# Nanobody substitutions against a Bacillus cereus group acyl carrier protein

The target is an acyl carrier protein from the Bacillus cereus group.

Target sequence: MNTICSREEIIEKVKEILCSCIPEHIPKEQLTIESELQKLGITSLRYVKIITEIEEAFDFEFNDEDLVLGKFKTINCLILYIEEKVSSI

Starting nanobody, numbered sequentially along its chain: QVQLVESGGGLVQAGGSLRLSCAASGRLSDDYVMAWFRQAPGKEREFVAAVDWSGNTDYADSVKGRFTISRDNAKNTVFLQMNSLKPEDTAVYYCAAFNISGNTDPYINNRYWGQGTQVTVSS

Every structure and binding outcome here is a computational prediction, and none comes from an assay.

## CDR2 and CDR3 beside the target's Leu45 and Val68

In round 1, p.Asp52Asn with p.Ser101Tyr yields a binder predicted to grip the target about as firmly as the running best, which is the starting design. Binder position 52 only grazes the target's Ser44 and Leu45, with or without its charge. Tyr101 brushes the target's Val68, as serine does, and just reaches Ser44. A salt bridge appears between binder Asp58 and target Arg46 without evident benefit, and neither substitution is kept.

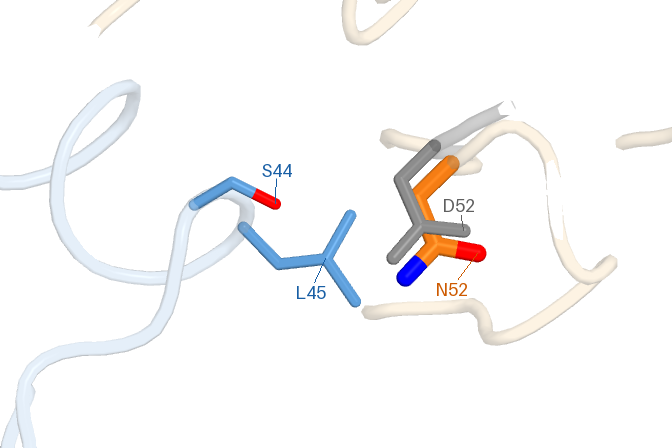
The p.Asp52Asn substitution beside target Ser44 and Leu45, with the old side chain in gray, the new one in orange and target residues in blue. The close-ups each come from a single predicted structure, whose polar contacts are dashed; only those that persist from model to model count as bonds in the text.

Round 2 brings p.Ser101Ala and p.Gly102Asn, which leave predicted binding essentially unchanged. Both CDR3 positions skim the target's Val68 before and after, and Ala101 also comes near Leu69. These side chains appear to lie at the rim of the interface, with little to bury. The starting design remains the running best.

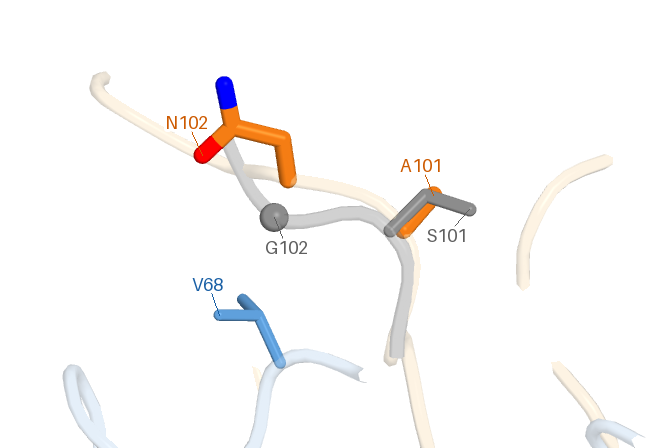
The p.Ser101Ala and p.Gly102Asn substitutions near target Val68.

## CDR3 along the target's Glu55 and the loop from Phe62 to Leu69

The round 3 binder, bearing p.Val51Ile and p.Asn110Glu, is predicted to engage the target less tightly than the running best. Binder position 51 stays marginal to target Leu45. Asn110, however, rests against the target's Leu67 and hydrogen-bonds with Asp64 through both backbone and side chain. Glu110 retains only a faint contact with Asp64, plausibly because the carboxylates repel. Binder Arg111 also trades its bond to Asp64 for one to the target's Phe62 backbone. The pair is dropped.

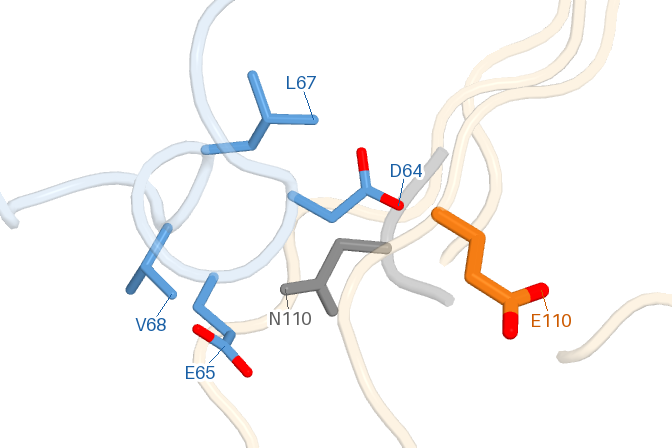
The p.Asn110Glu substitution with target Asp64, Glu65, Leu67 and Val68.

With p.Phe98Leu and p.Arg111Asp in place for round 4, predicted engagement is far worse, and no reliable complex emerges. In the running best, binder Phe98 covers target Val48, while Arg111 forms a salt bridge with target Glu55, bonds through its backbone to Asp64 and lies against Leu67. Reversing a charge among these acidic residues is the likelier problem, though the smaller leucine may contribute. Both are discarded.

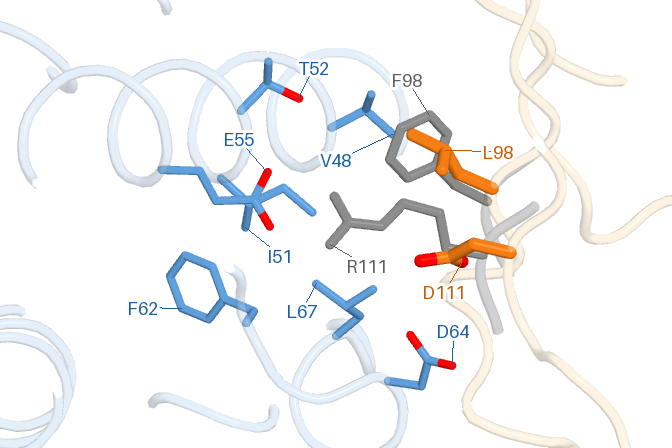
The p.Arg111Asp and p.Phe98Leu substitutions with target residues including Val48, Glu55, Asp64 and Leu67.

If round 5's p.Ile100Gly and p.Ser101Thr are tested, they should come out level with the running best. Glycine gives up the isoleucine's contacts with the target's Ser44, Tyr47 and Leu69, but preserves the backbone-to-backbone hydrogen bond with Leu69. Binder Phe98 picks up target Tyr47 and Leu67, which may compensate, and Thr101 stays peripheral to Val68. The backbone at position 100 may thus matter more than its side chain. The running best stands.

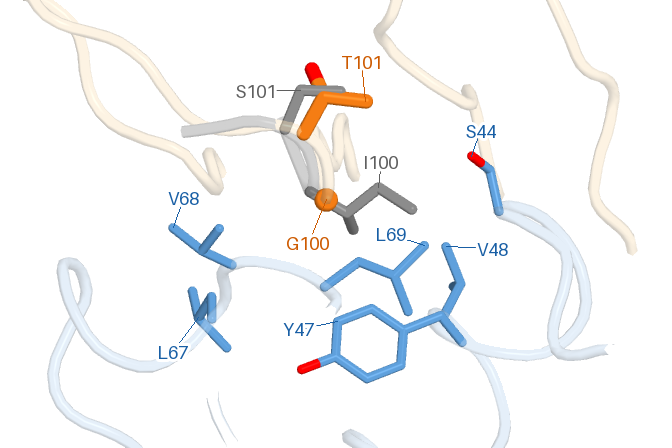
The p.Ile100Gly and p.Ser101Thr substitutions with target residues including Ser44, Tyr47, Val68 and Leu69.

If p.Asn109Asp and p.Arg111Tyr are introduced in round 6, binding is expected to weaken sharply. The variant has no dependable modelled pose and is set aside. Binder Asn109 normally sits against the target's Asp64, so aspartate would bring like charges together, while tyrosine cannot reproduce Arg111's salt bridge to Glu55. Either change could account for the loss.

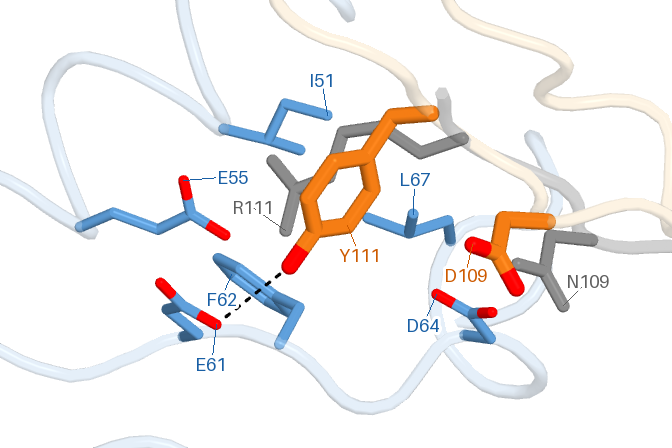
The p.Arg111Tyr and p.Asn109Asp substitutions with target residues including Glu55, Asp64 and Leu67.

## CDR2 over the target's Leu45 helix, and the CDR3 loop contacts

In round 7, p.Asp58Met with p.Ser101Ala yields a binder predicted to grip the target more firmly than the running best. Binder Asp58 contacts the target's Leu45, whereas Met58 extends across Leu45, Arg46 and Lys49. A flexible, nonpolar side chain suits both the leucine and the aliphatic stems of the basic residues. Ala101 still only skims target Val68 and was part of a neutral pair in round 2, so methionine is the probable source of the gain. Both are carried forward in the new running best.

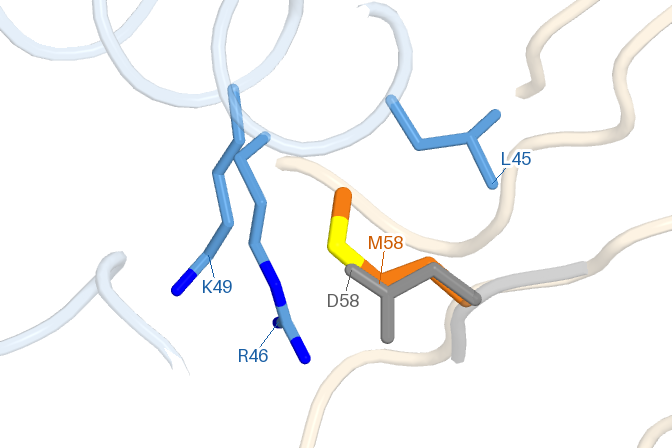
The p.Asp58Met substitution with target Leu45, Arg46 and Lys49.

Round 8 brings p.Asn56Phe and p.Ala101Gly, which make no real difference to predicted binding. Despite its ring, binder Phe56 gets no better hold on target Leu45 than asparagine does, and Gly101 remains at the fringe of Val68. Leu45 gains a contact with binder Asp52 and loses one with Val33. The substitutions are not retained.

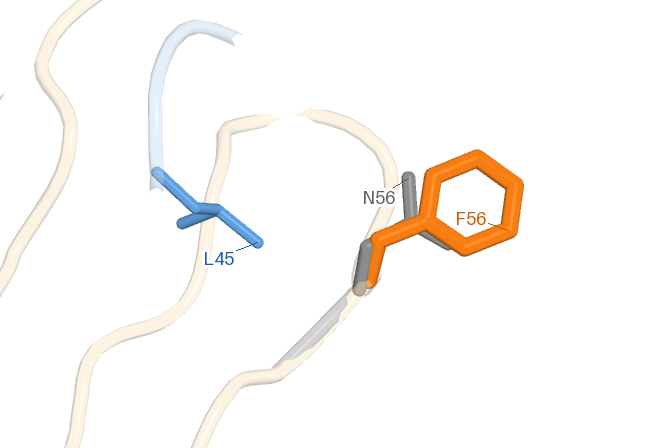
The p.Asn56Phe substitution near target Leu45.

The round 9 binder, bearing p.Ser54Asp and p.Asn110Tyr, is predicted to engage the target much less tightly than the running best. Binder position 54 has no consistent target contact in either form. Tyr110 lies against the target's Asp64 and Glu65 but lacks the asparagine's hydrogen bonds. Binder Arg111 and Arg45 also lose their backbone bonds, to target Asp64 and Glu56 respectively. Surface contact seems a poor replacement for this polar network, and the pair is dropped.

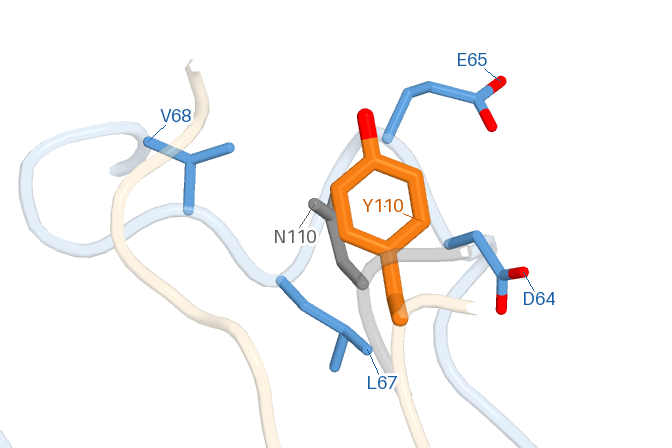
The p.Asn110Tyr substitution with target Asp64, Glu65, Leu67 and Val68.

With p.Gly102Thr and p.Asn110Tyr in place for round 10, modelled engagement is far worse than for the running best. Binder Thr102 makes only light contact with the target's Val68 and Leu69. Tyr110 hardly reaches target Asp64, and the hydrogen bonds from positions 110 and 111 to that residue disappear again. The repetition points toward the tyrosine, without clearing the threonine. Neither is kept.

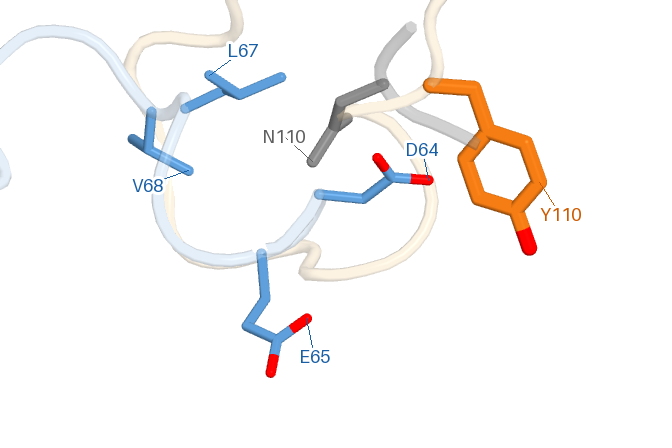
The p.Asn110Tyr substitution beside the target loop residues Asp64, Glu65, Leu67 and Val68.

If round 11's p.Ala50Ile and p.Gly102Tyr are tested, they should come out far behind the running best. Binder Ala50 only grazes target Leu45, while Ile50 presses against Leu45 and Val48. Tyr102 stays at the edge of the target's Val68 and Leu69. These contacts do not explain the decline, although crowding at position 50 or strain in CDR3 is possible. The running best is unchanged.

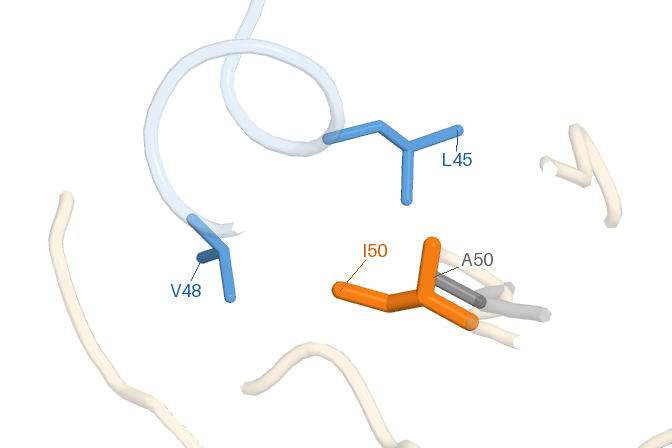
The p.Ala50Ile substitution with target Leu45 and Val48.

## CDR3 between the target's Val48 and Leu67

If p.Phe98His and p.Ile100Val are introduced in round 12, binding is expected to improve. Binder His98 preserves the phenylalanine's contacts with target Val48 and Ile51, reaches Leu67, and hydrogen-bonds to the Leu67 backbone. An imidazole ring can both fill space and satisfy a polar group, which may suit this junction of helix and loop. Val100 gives up side-chain contact with target Leu69 but keeps Ser44, Tyr47 and the Leu69 backbone bond. Binder Trp113 also settles against target Thr52. The gain belongs to the pair, and both enter the running best.

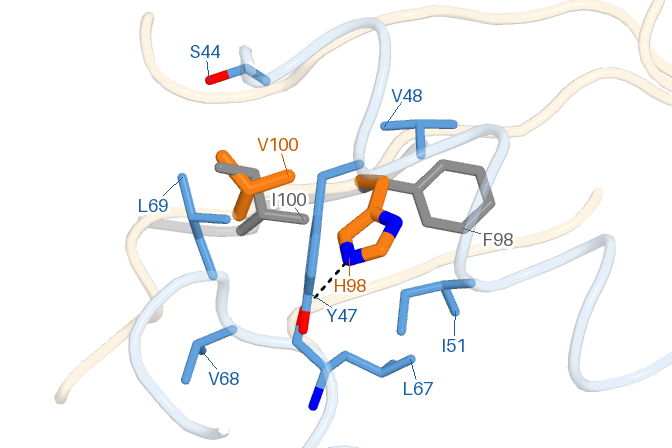
The p.Ile100Val and p.Phe98His substitutions with target residues including Tyr47, Val48, Ile51, Leu67 and Leu69.

In round 13, p.Val100Ile with p.Arg111Lys yields a binder predicted to grip the target far less firmly than the running best. Binder Lys111 keeps the arginine's interactions with target Glu55, Asp64 and Leu67. Ile100 exchanges target Tyr47 for Leu69, and binder Glu44 loses touch with target Glu56. Such modest shifts do not account for so large a drop. Arginine's broad guanidinium group may fit better than lysine's amine, or isoleucine may sit poorly beside His98. Both are discarded.

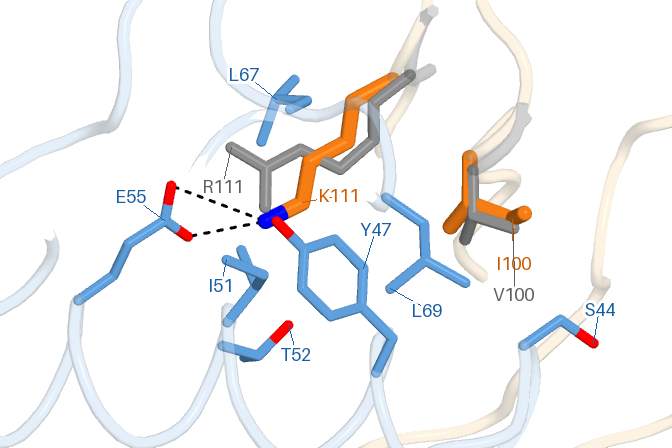
The p.Val100Ile and p.Arg111Lys substitutions with target residues including Tyr47, Glu55, Leu67 and Leu69.

Round 14 brings p.Met58Asp and p.His98Leu, which hurt predicted binding. Binder Asp58 leaves target Leu45 and only brushes Arg46 and Lys49, despite their complementary charge. Leu98 holds target Val48 but loses Ile51, Leu67 and the hydrogen bond. Binder framework residues Phe37 and Arg45 also release target Val48 and Glu56, respectively. The result is consistent with a preference for Met58 and His98, without separating their effects, and both stay in the running best.

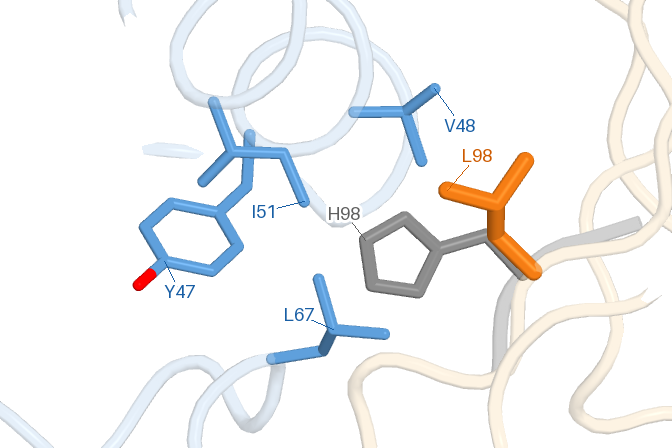
The p.His98Leu substitution with target Tyr47, Val48, Ile51 and Leu67.

## Positions around the target's Leu45, paired with CDR3

The round 15 binder, bearing p.Ala50Arg and p.Gly102Ala, is predicted to engage the target much less tightly, and its placement cannot be trusted. In the running best, binder Ala50 lies just off target Leu45 and Gly102 just off Val68. Arginine would put a long, charged group beside a hydrophobic patch flanked by the target's Arg46 and Lys49. Together with round 11, this suggests limited room at position 50, though both rounds also replace Gly102. The pair is dropped.

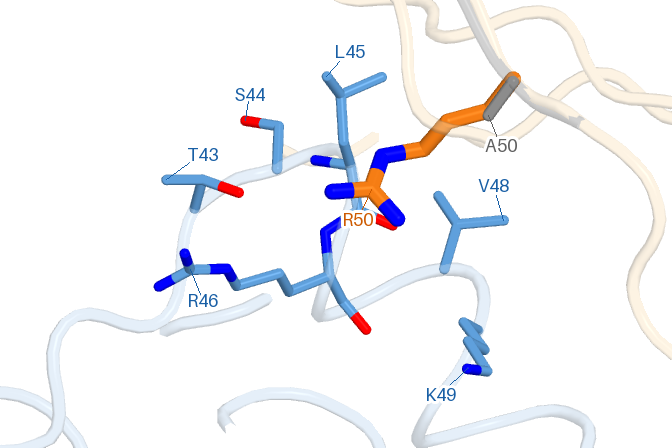
The p.Ala50Arg variant laid onto the earlier design's pose, with target residues including Leu45, Arg46, Val48 and Lys49.

With p.Val33Tyr and p.Val100Met in place for round 16, computed engagement is far worse than for the running best. The binder's CDR1 residue Val33 nestles against target Ser44, Leu45 and Val48. Tyr33 adds a hydrogen bond to Ser44 but loses Val48, which Met100 now reaches while keeping the valine's contacts. Two larger side chains may crowd the same end of the target helix. Neither is carried forward.

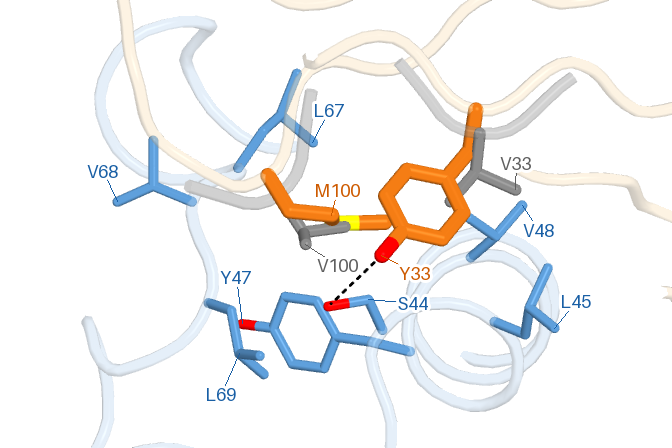
The p.Val100Met and p.Val33Tyr substitutions with target residues including Ser44, Leu45, Tyr47 and Val48.

If round 17's p.Asn56Asp and p.Asn110Tyr are tested, they should fall far behind the running best. No credible pose is found, so new contacts cannot be read. Binder Asn56 is marginal to target Leu45, whereas Asn110 bonds with Asp64 and rests against Leu67. Tyr110 has now accompanied a large predicted loss with three different partners, making it the likely cause. The running best stands.

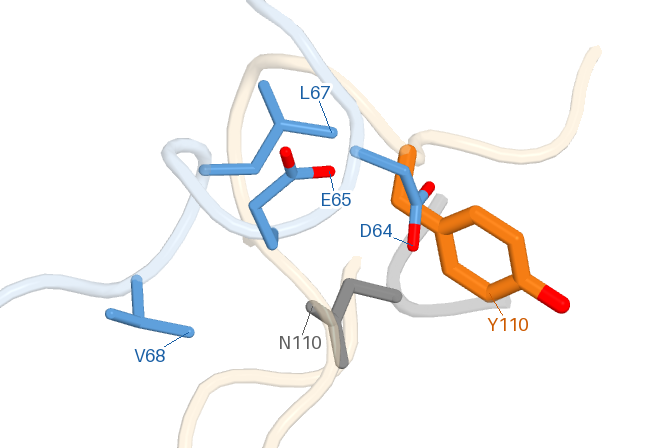
The p.Asn110Tyr variant laid onto the earlier design's pose, with target Asp64, Glu65, Leu67 and Val68.

If p.Val33Ser and p.Gly102Ile are introduced in round 18, binding is expected to weaken greatly. The small, polar binder Ser33 only skims target Ser44, Leu45 and Val48, probably leaving that patch poorly covered. Ile102 gains nothing at target Val68, and binder His98 loses its hydrogen bond to the target's Leu67 backbone. Either substitution may contribute, and both are discarded.

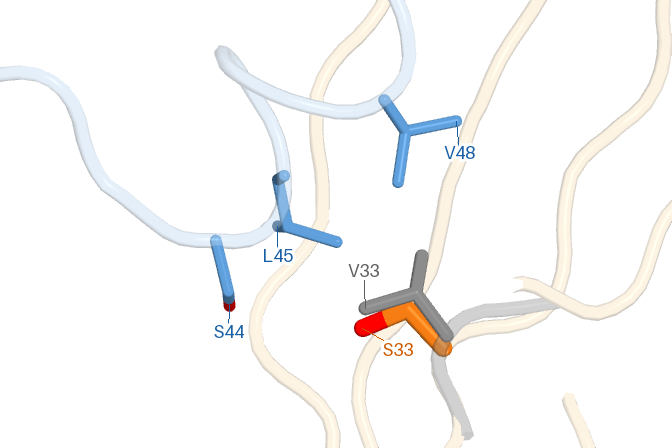
The p.Val33Ser substitution with target Ser44, Leu45 and Val48.

In round 19, p.Val33Phe with p.Gly102Gln yields a binder predicted to grip the target far less firmly than the running best. Like tyrosine, binder Phe33 contacts target Ser44 and Leu45 but misses Val48. Gln102 stays peripheral to target Val68, and binder His98 pulls away from target Ile51. Position 33 appears to need a compact shape as well as hydrophobicity, though the glutamine may share responsibility. The pair is not kept.

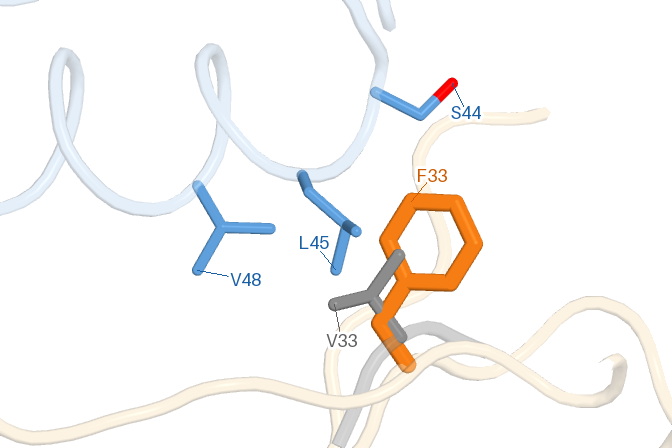
The p.Val33Phe substitution with target Ser44, Leu45 and Val48.

## The complex as a whole

The best design overall is that of round 12, carrying p.Asp58Met, p.Phe98His, p.Ile100Val and p.Ser101Ala. It is predicted to bind far better than the starting nanobody, with a confidently modelled interface.

Final sequence: QVQLVESGGGLVQAGGSLRLSCAASGRLSDDYVMAWFRQAPGKEREFVAAVDWSGNTMYADSVKGRFTISRDNAKNTVFLQMNSLKPEDTAVYYCAAHNVAGNTDPYINNRYWGQGTQVTVSS

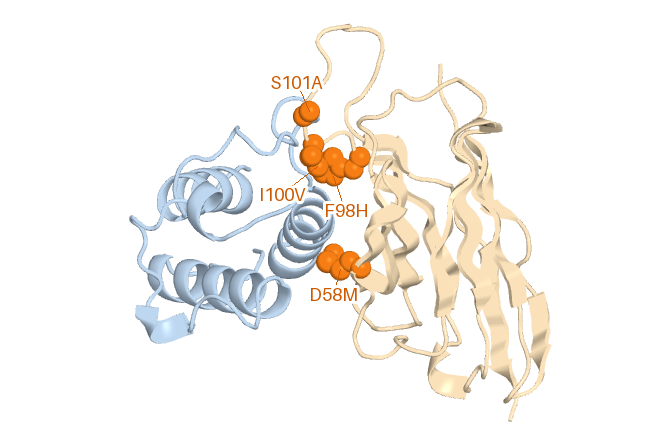
The whole final complex, with the target in pale blue, the binder in pale orange and the side chains that differ from the start as orange spheres.

## What the target wants from a binder

Along the target helix from Ser44 to Lys49, the predictions favor close, mostly nonpolar contact. This means a compact valine at binder position 33, a small alanine at 50, and methionine at 58 spanning target Leu45, Arg46 and Lys49. The binder's framework extends the interface, with Phe47 at target Lys49, Phe37 and Trp113 at Thr52, and Glu44 and Arg45 at Glu56.

At the target's loop, they favor well-placed hydrogen bonds. Binder His98 covers target Val48 and Ile51 while bonding to the Leu67 backbone, and the backbone of Val100 pairs with that of Leu69. Binder Asn109, Asn110 and Arg111 gather around target Asp64, with the arginine also bridging to Glu55.

The predictions argue against acidic residues at binder positions 109 to 111, tyrosine at 110, any of the tested replacements for Arg111, aromatics or serine at 33, and bulk at 50. All of these were tried in pairs, so individual effects remain inferences. Binder position 101 tolerates varied side chains. Glycine is the cautious choice at 102, where only asparagine appears in a variant without a predicted loss.